# Nanobody variants against a Thermoleophilia DUF503 protein

The target is a DUF503 domain-containing protein from Thermoleophilia.

Target sequence: MGCGHVGILTVDLHLPVGSSLKAKRKELLRVKSALTRRFACAVAEVDHHELWQRARLTLALVSRTAGESDQRLAEVSRWLHGDEAFQVVGEASEIVAVQAGDA

Starting nanobody, numbered sequentially along the chain: QVQLQESGGGLVQPGGSLRLSCAASGRIYSIYKSSWFRQAPGKEREFVATASRKEGKTFYADSVQGRFTVSRDNAKNTVYLQMNSLKPEDTAVYYCAIVDLLPSGAVRWYWGQGTQVTVSS

Modelled complex:
Amino acid sequence: MGCGHVGILTVDLHLPVGSSLKAKRKELLRVKSALTRRFACAVAEVDHHELWQRARLTLALVSRTAGESDQRLAEVSRWLHGDEAFQVVGEASEIVAVQAGDA
Amino acid sequence: QVQLQESGGGLVQPGGSLRLSCAASGRIYSIYKSSWFRQAPGKEREFVATASRKEGKTFYADSVQGRFTVSRDNAKNTVYLQMNSLKPEDTAVYYCAIVDLLPSGAVRWYWGQGTQVTVSS
């Protein structure tokens, strides 16, 4: 019996000098929308809400295989690193598979 | 296995300058970004500067903008941080980080062990 493989990626973002809370909100909305629509990810802002130059996002996606989840996380990470509105200054990932209790 | 070696730290007076170096050894496929972080006693590690491979773009934390300059020498796999107009608040252990872009399209972070910078009169 197969199970789903959940890919989890947490990223720390830093916005450039001259940013504002309004600018941060705009960029985070754009990024969260893209993660949902383009990459089929669930996403939340999980830290640094009060800091206008910092944000931490956690996203998750699910695939049939660990390899597929790993590849999709790599595509998301590369897309984030390529963005010009912010810098990815930290990231951590994990792939989790949970068997439905069939034992 | 990639190893990063920082050097150039030390004790300096306020208003002085230091140049940090970070040399990478081992298999690196394509340096995507090179970054500096720092951690003062009792505080969280914080972002300082990034030199992106793309178009020579650089990125700085607010606290160091205009005083620090990050650069890289791709032929030597070495990253530099020129620190000018140093202040006591810059006292910290400085860490080099390199983001390598693997052939698979994935990125991998490598971290150095840190070098101490102390700004004190």
């Amino acid at each position: 019996m197969g199970c789903g493989h959940v890919g989890i990626l947490t990223v720390d973002l830093h916005l450039p000098v001259g940013s504002s809370l309004k600018a941060k909100r705009k960029e985070l909305l754009r990024v969260k929308s893209a993660l949902t629509r383009r990459f089929a990810c669930a996403v939340a802002e999980v830290d640094h809400h009060e800091l206008w130059q910092r944000a931490r996002l956690t996203l998750a996606l699910v695939s049939r295989t660990a390899g597929e989840s790993d590849q999709r996380l790599a595509e998301v990470s590369r897309w984030l690193h390529g963005d010009e509105a912010f810098q990815v200054v930290g990231e951590a990932s994990e792939i989790v598979a949970v068997q439905a209790g069939d034992a | 296995q990639v190893q990063l070696q920082e050097s150039g730290g030390g004790l300096v007076q306020p208003g002085g300058s230091l140049r940090l170096s970070c040399a990478a050894s081992g298999r690196i496929y394509s340096i995507y970004k090179s970054s500096w972080f720092r951690q003062a006693p009792g505080k969280e590690r914080e972002f300082v500067a990034t030199a992106s491979r793309k178009e020579g773009k650089t990125f700085y934390a607010d606290s160091v903008q205009g005083r620090f300059t990050v650069s890289r020498d791709n032929a030597k796999n070495t990253v530099y941080l020129q620190m000018n107009s140093l202040k006591p608040e810059d006292t910290a252990v400085y860490y080099c980080a390199i983001v390598d872009l693997l052939p698979s399209g994935a990125v991998r972070w490598y971290w150095g062990q840190g070098t101490q910078v102390t700004v004190s009169s």

All structures and outcomes here come from model predictions, and none from experiment.

## The CDR loops and the target helix

The first variant, S52R in the nanobody's CDR2, is a far poorer predicted binder than the starting design, which remains the template. S52 makes no steady contact with the target, and with arginine there the complex has no reliable pose. The long, charged side chain may be hard to accommodate in this setting, but the contacts do not show why.

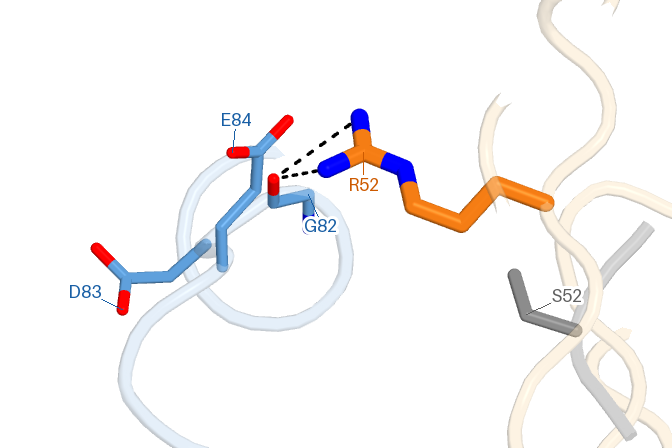
S52R near target G82, D83 and E84, with the old side chain in gray, the new one in orange and target residues in blue. The close-ups each come from a single predicted structure, whose polar contacts are dashed; a bond that most other predictions lack is treated as absent in the text.

Y32I, in CDR1, is expected to help, and this variant becomes the template. Tyrosine and isoleucine both rest against H81 in the target helix, so that contact does not require an aromatic ring. The smaller side chain may fit more easily, although the unchanged partner leaves the gain unexplained.

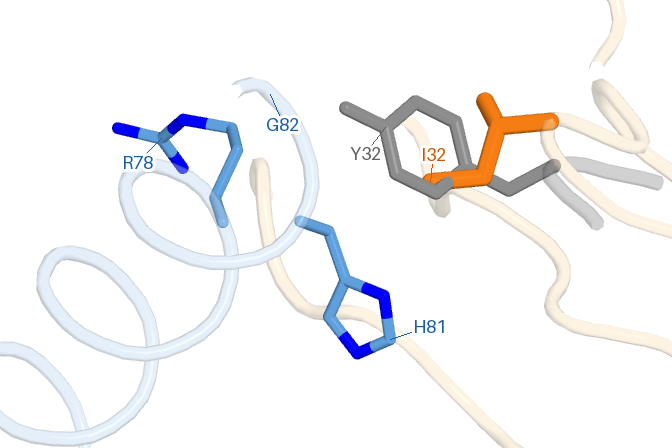
Y32I beside target R78, H81 and G82.

V107T, in CDR3, is expected to hurt. V107 packs against target R78 and H81, whereas threonine gives up that packing for a hydrogen bond to target S77. Nanobody T50 also settles against target Q87. Because valine and threonine are similar in shape, the result suggests that this patch of helix favors a nonpolar surface over a hydroxyl.

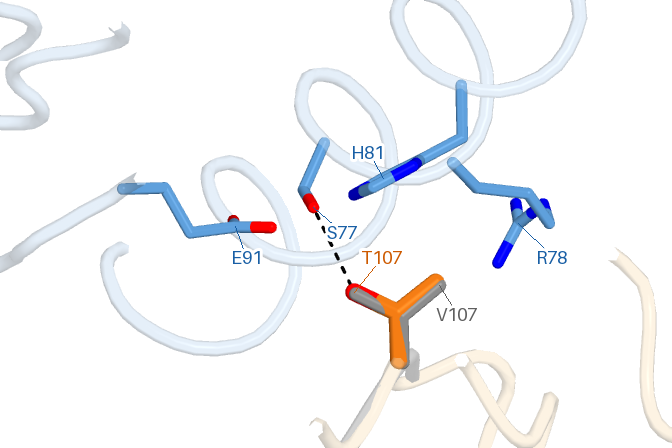
V107T with target S77, R78, H81 and E91.

Combining I32T and K33T in CDR1 with G105K in CDR3 gives a much poorer predicted binder, with no dependable placement. In the template, I32 and K33 lie against target H81, K33 hydrogen-bonds to the H81 backbone and to target Q87, and the G105 backbone bonds to target R78. Any of these could be disturbed, so no single edit can be blamed.

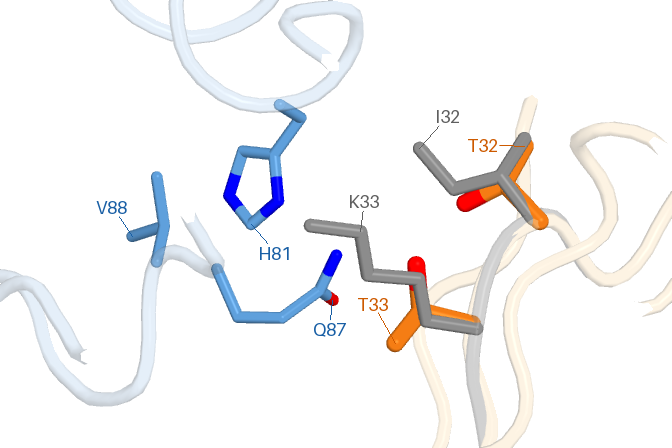
K33T and I32T laid onto the template's pose, near target H81, Q87 and V88.

## The target strand from Q87 to E91

T50I, in CDR2, is expected to hurt badly. T50 only grazes target Q87, yet the isoleucine variant cannot be placed with confidence. So light a contact does not explain the loss, though a larger, nonpolar side chain may be a poor neighbor for the glutamine.

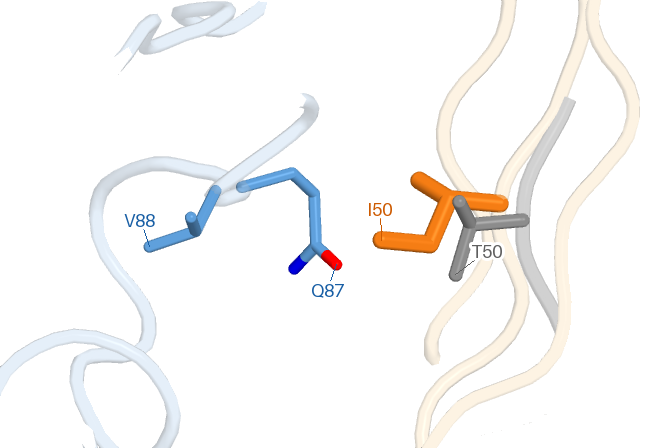
T50I laid onto the template's pose, beside target Q87 and V88.

A variant carrying I32N, F59H and W109Q is also a far poorer predicted binder and has no reliable pose. Each edit makes a packing residue more polar: I32 against target H81, F59 of CDR2 against target Q87, and W109 of CDR3 across target H81, V89, G90 and E91. Lost nonpolar surface is a plausible cause, but the contributions cannot be separated.

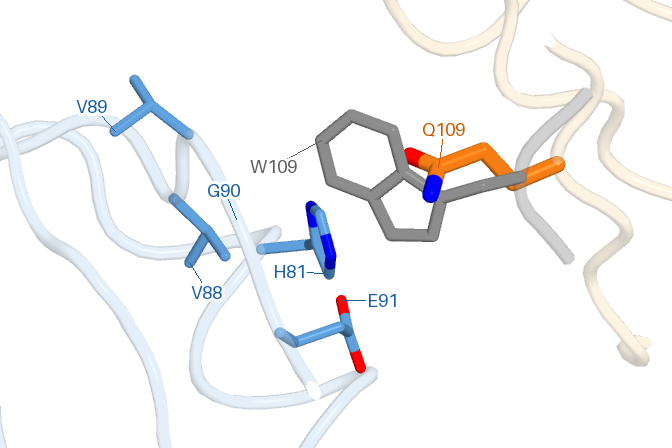
W109Q laid onto the template's pose, with target H81 and V88 to E91.

On its own, W109N is expected to hurt greatly, again leaving the binding mode uncertain. The tryptophan spans the target's helix and strand, covering H81 and V89 to E91 while hydrogen-bonding to E91. Asparagine can form hydrogen bonds too, but it probably lacks the reach and broad, flat face needed here.

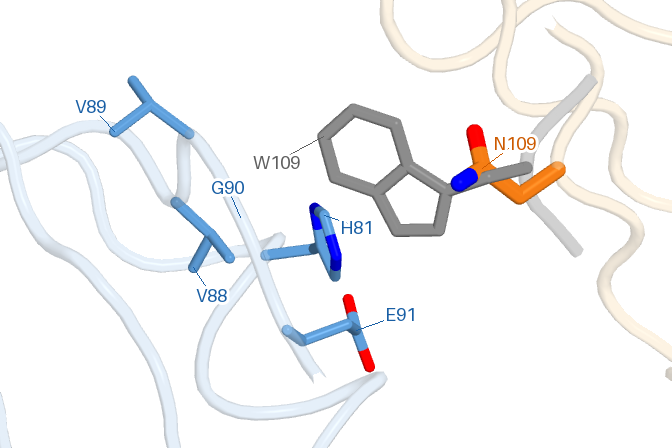
W109N laid onto the template's pose, with target H81 and V88 to E91.

K33R, S104G and W109M together make a much poorer predicted binder that finds no convincing pose. K33 loses the amine it uses at target H81 and Q87 in exchange for a bulkier group, while S104 in CDR3 has no steady contact to lose. Methionine keeps position 109 nonpolar but lacks the ring and its hydrogen-bond donor. That fits a need for tryptophan without isolating it.

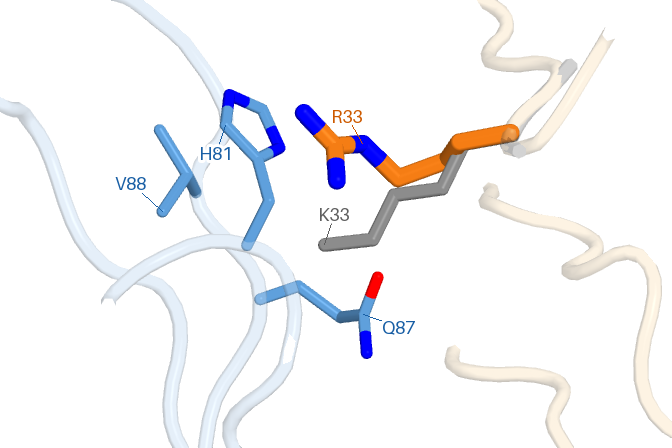
K33R laid onto the template's pose, near target H81, Q87 and V88.

F59I is expected to hurt severely. F59 lies against target Q87, and with isoleucine the nanobody has no well-defined position on the target. Hydrophobicity alone is apparently not enough: a side chain that branches close to the backbone may not reproduce the reach and shape of the ring.

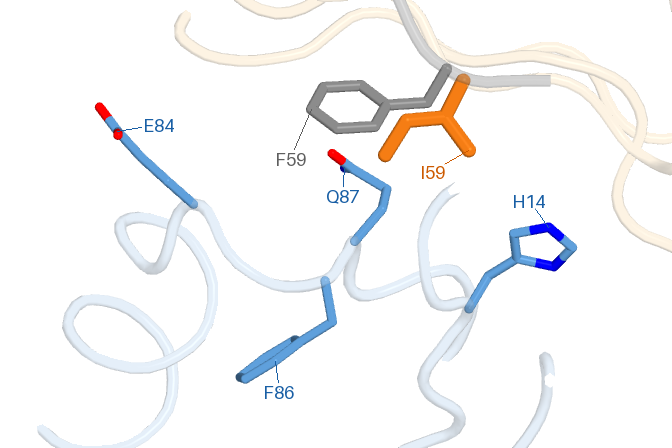
F59I with target H14, E84, F86 and Q87.

## Around target R78 and E84

G105Q leaves predicted binding about the same, and the template keeps its glycine. The backbone hydrogen bond to target R78 survives, and glutamine adds packing and a side-chain hydrogen bond to the same residue. Elsewhere, nanobody T50 packs against target Q87 and nanobody K57 forms a salt bridge with target E84. These additions bring no net gain, perhaps because pinning down flexible polar side chains has its own cost.

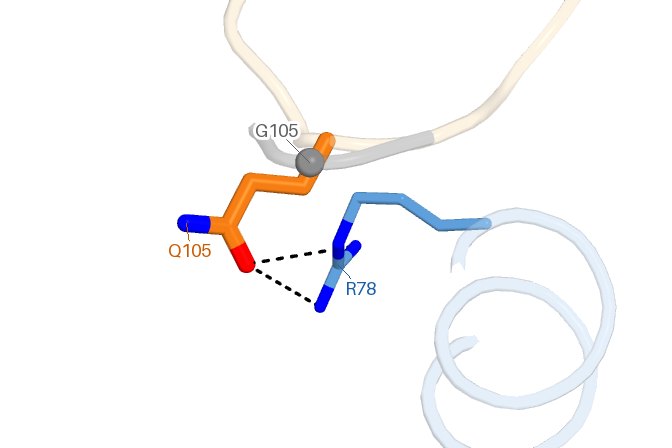
G105Q beside target R78.

With K57A, F59Y and S104A, the nanobody is a far poorer predicted binder and cannot be positioned reliably. K57 of CDR2 only brushes target E84, S104 has no steady partner, and F59 packs against target Q87. Removing a positive charge near E84 or adding a hydroxyl to the ring could each matter, but this variant does not distinguish them.

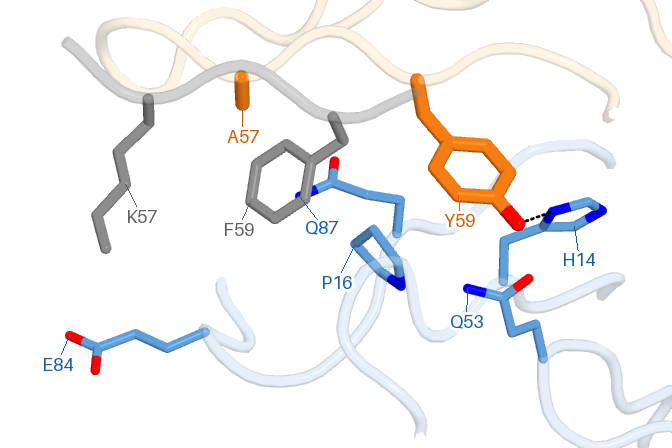
F59Y and K57A with target H14, P16, Q53, E84 and Q87.

## Target H81 and the loop that follows it

The combination of I28T, S52R and V107L is expected to help and becomes the template. Position 28, in CDR1, has no steady target contact before or after. R52 now hydrogen-bonds to the backbone of target G82 and D83 and packs against G82, while L107 extends the valine's packing on target R78 and H81 to S77.

Elsewhere, nanobody K57 replaces K54 in the salt bridge to target E84, T50 packs against target Q87, and I32 leaves target H81. The gain cannot be assigned to one edit here. Since S52R alone is strongly unfavorable in the starting design, its effect evidently depends on the surrounding sequence.

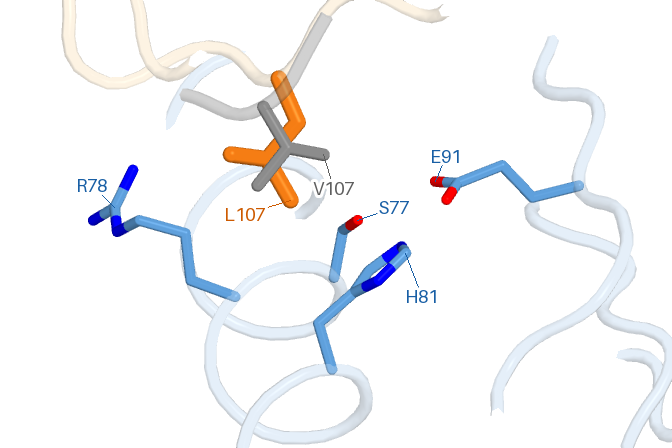
V107L with target S77, R78, H81 and E91.

K33T by itself gives a far better predicted binder and is carried forward. The lysine's hydrogen bonds to target H81 and Q87 disappear along with its packing on H81, and threonine merely skims Q87. However, nanobody R52 gains hydrogen bonds to target Q87 and the F86 backbone while releasing the G82 backbone. Nanobody F59 also reaches target F86, and W109 loses contact with target V88.

A likely reading is that K33 and R52, both long and positive, compete for the same region, and shortening one lets the other settle. The earlier, unfavorable variant containing K33T lacks R52 and carries other edits.

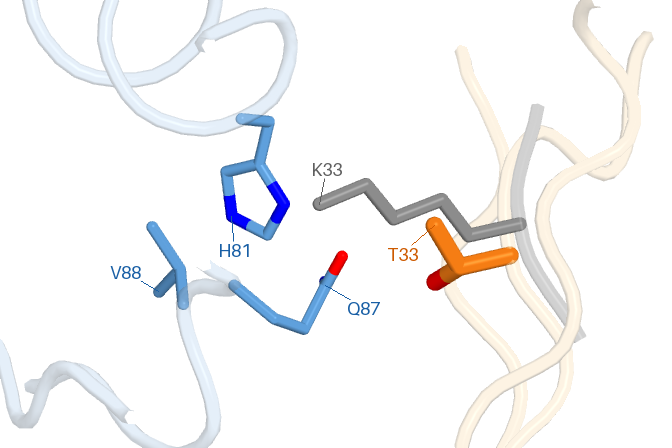
K33T near target H81, Q87 and V88.

The reversion R52S is expected to hurt greatly. In this template, R52 hydrogen-bonds to the backbone of target H81, D83 and F86, as well as to Q87. Serine is too short to span these partners, and no reliable pose remains. With threonine at position 33, the arginine appears to be a principal anchor.

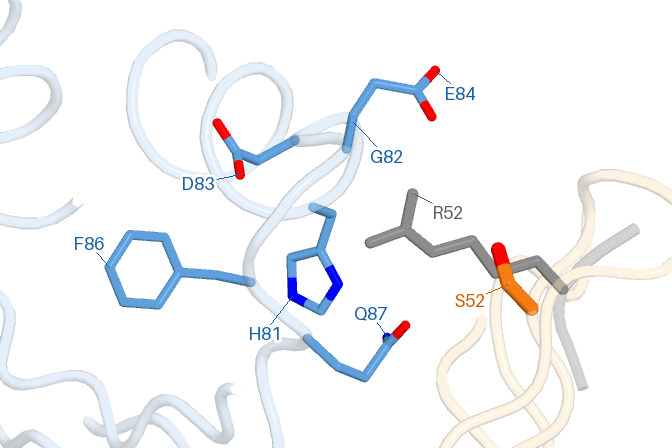
R52S with target H81, G82, D83, E84, F86 and Q87.

## CDR3 along the target helix

A106P yields a poorer predicted binder. Alanine and proline both make only glancing contact with target A74 and R78, so the contacts offer no explanation. Proline may restrict the CDR3 backbone between G105 and L107, both of which engage the helix.

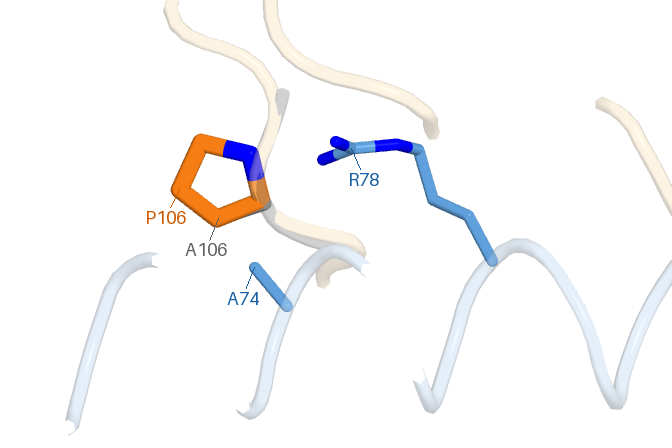
A106P beside target A74 and R78.

Returning to valine with L107V is expected to hurt. Packing on target R78 and H81 persists, but the shorter side chain no longer reaches S77. The nanobody framework also shifts, with the Y60 backbone hydrogen bond moving from target H14 to Q53, and D62 moving from target Q53 to W52. This single edit supports a benefit from leucine, probably through fuller coverage of the helix.

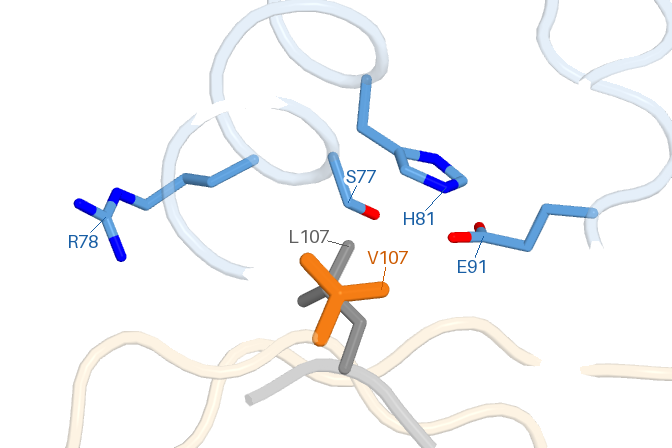
L107V with target S77, R78, H81 and E91.

## CDR1 and CDR2 around target Q87

R52N, F59M and G105R together make a poorer predicted binder. N52 loses the arginine's hydrogen bonds and only brushes target H81 and Q87. M59 keeps the packing on target F86 and Q87 and extends it to H14, L15 and P16. R105 retains the backbone bond to target R78 and packs against it, but brings like charges together.

Framework residues Y60 and D62 shift as they do with L107V. The lost hydrogen bonds and the charge repulsion may outweigh the wider packing, although none is tested alone here.

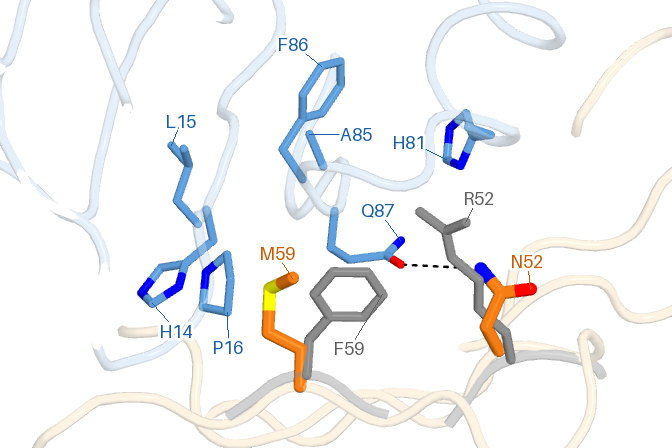
F59M and R52N with target H14, L15, P16, H81, A85, F86 and Q87.

The CDR1 edits Y29D, S30G and T33K are jointly expected to hurt. Positions 29 and 30 have no steady target contact in either form. K33 again packs against target H81 and hydrogen-bonds to H81 and Q87, while nanobody R52 loses Q87 and returns to the target G82 backbone.

Nanobody F59 also loses target F86, Y60 loses its bond to target H14, and W109 regains target V88. This largely reverses the changes seen with K33T and fits competition between K33 and R52, though the other edits may contribute.

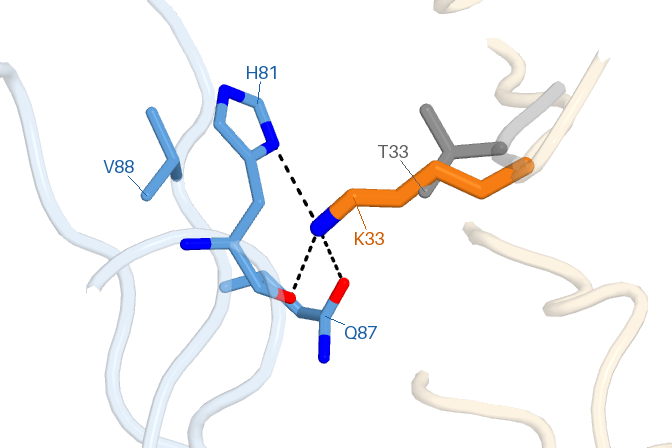
T33K near target H81, Q87 and V88.

F59S is a much poorer predicted binder. The ring's packing against target F86 and Q87 gives way to faint contact with H14 and Q87, and nanobody K57 no longer packs against target E84. Serine probably leaves too much of this surface uncovered.

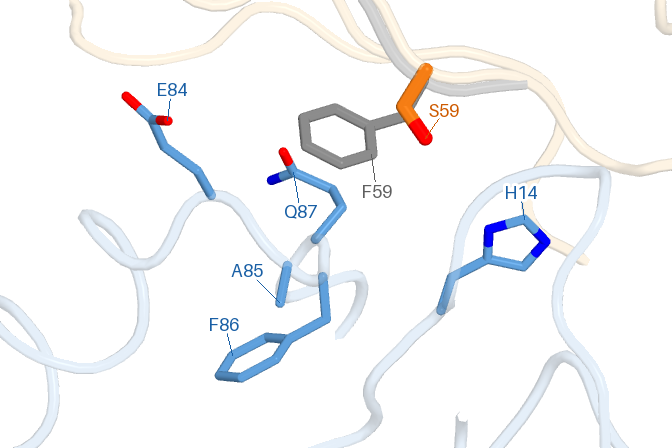
F59S with target H14, E84, A85, F86 and Q87.

## The complete interface

The best design carries I28T, Y32I, K33T, S52R and V107L. It is a far better predicted binder than the starting nanobody, and its interface is modelled with confidence.

Final sequence: QVQLQESGGGLVQPGGSLRLSCAASGRTYSIITSSWFRQAPGKEREFVATARRKEGKTFYADSVQGRFTVSRDNAKNTVYLQMNSLKPEDTAVYYCAIVDLLPSGALRWYWGQGTQVTVSS

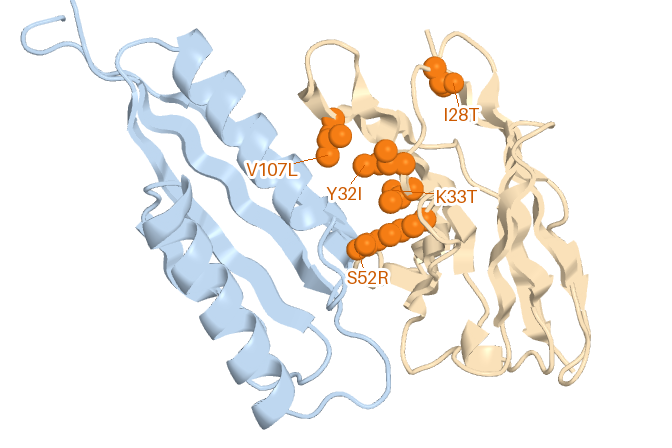
The final complex, with the target in pale blue, the nanobody in pale orange and side chains that differ from the start as orange spheres.

Along the target helix, the predictions favor nonpolar packing from CDR3: leucine at 107 over S77, R78 and H81, supported by V99 and L101, with the G105 backbone bonded to R78. They favor tryptophan at 109, linking target H81 to the strand at V89 to E91. Nanobody framework residues F37 and F47 also cover target V89.

At the target loop after H81, the preferred arrangement is arginine at 52, bonding to the backbone and Q87, paired with a short threonine at 33. Phenylalanine at 59 covers target F86 and Q87, threonine at 50 lies against Q87, and lysine at 57 pairs with target E84.

The predictions argue against smaller or polar residues at 107, replacing the rings at 59 and 109, isoleucine at 50 and proline at 106. They also disfavor lysine at 33 alongside arginine at 52, and removing that arginine once position 33 is short.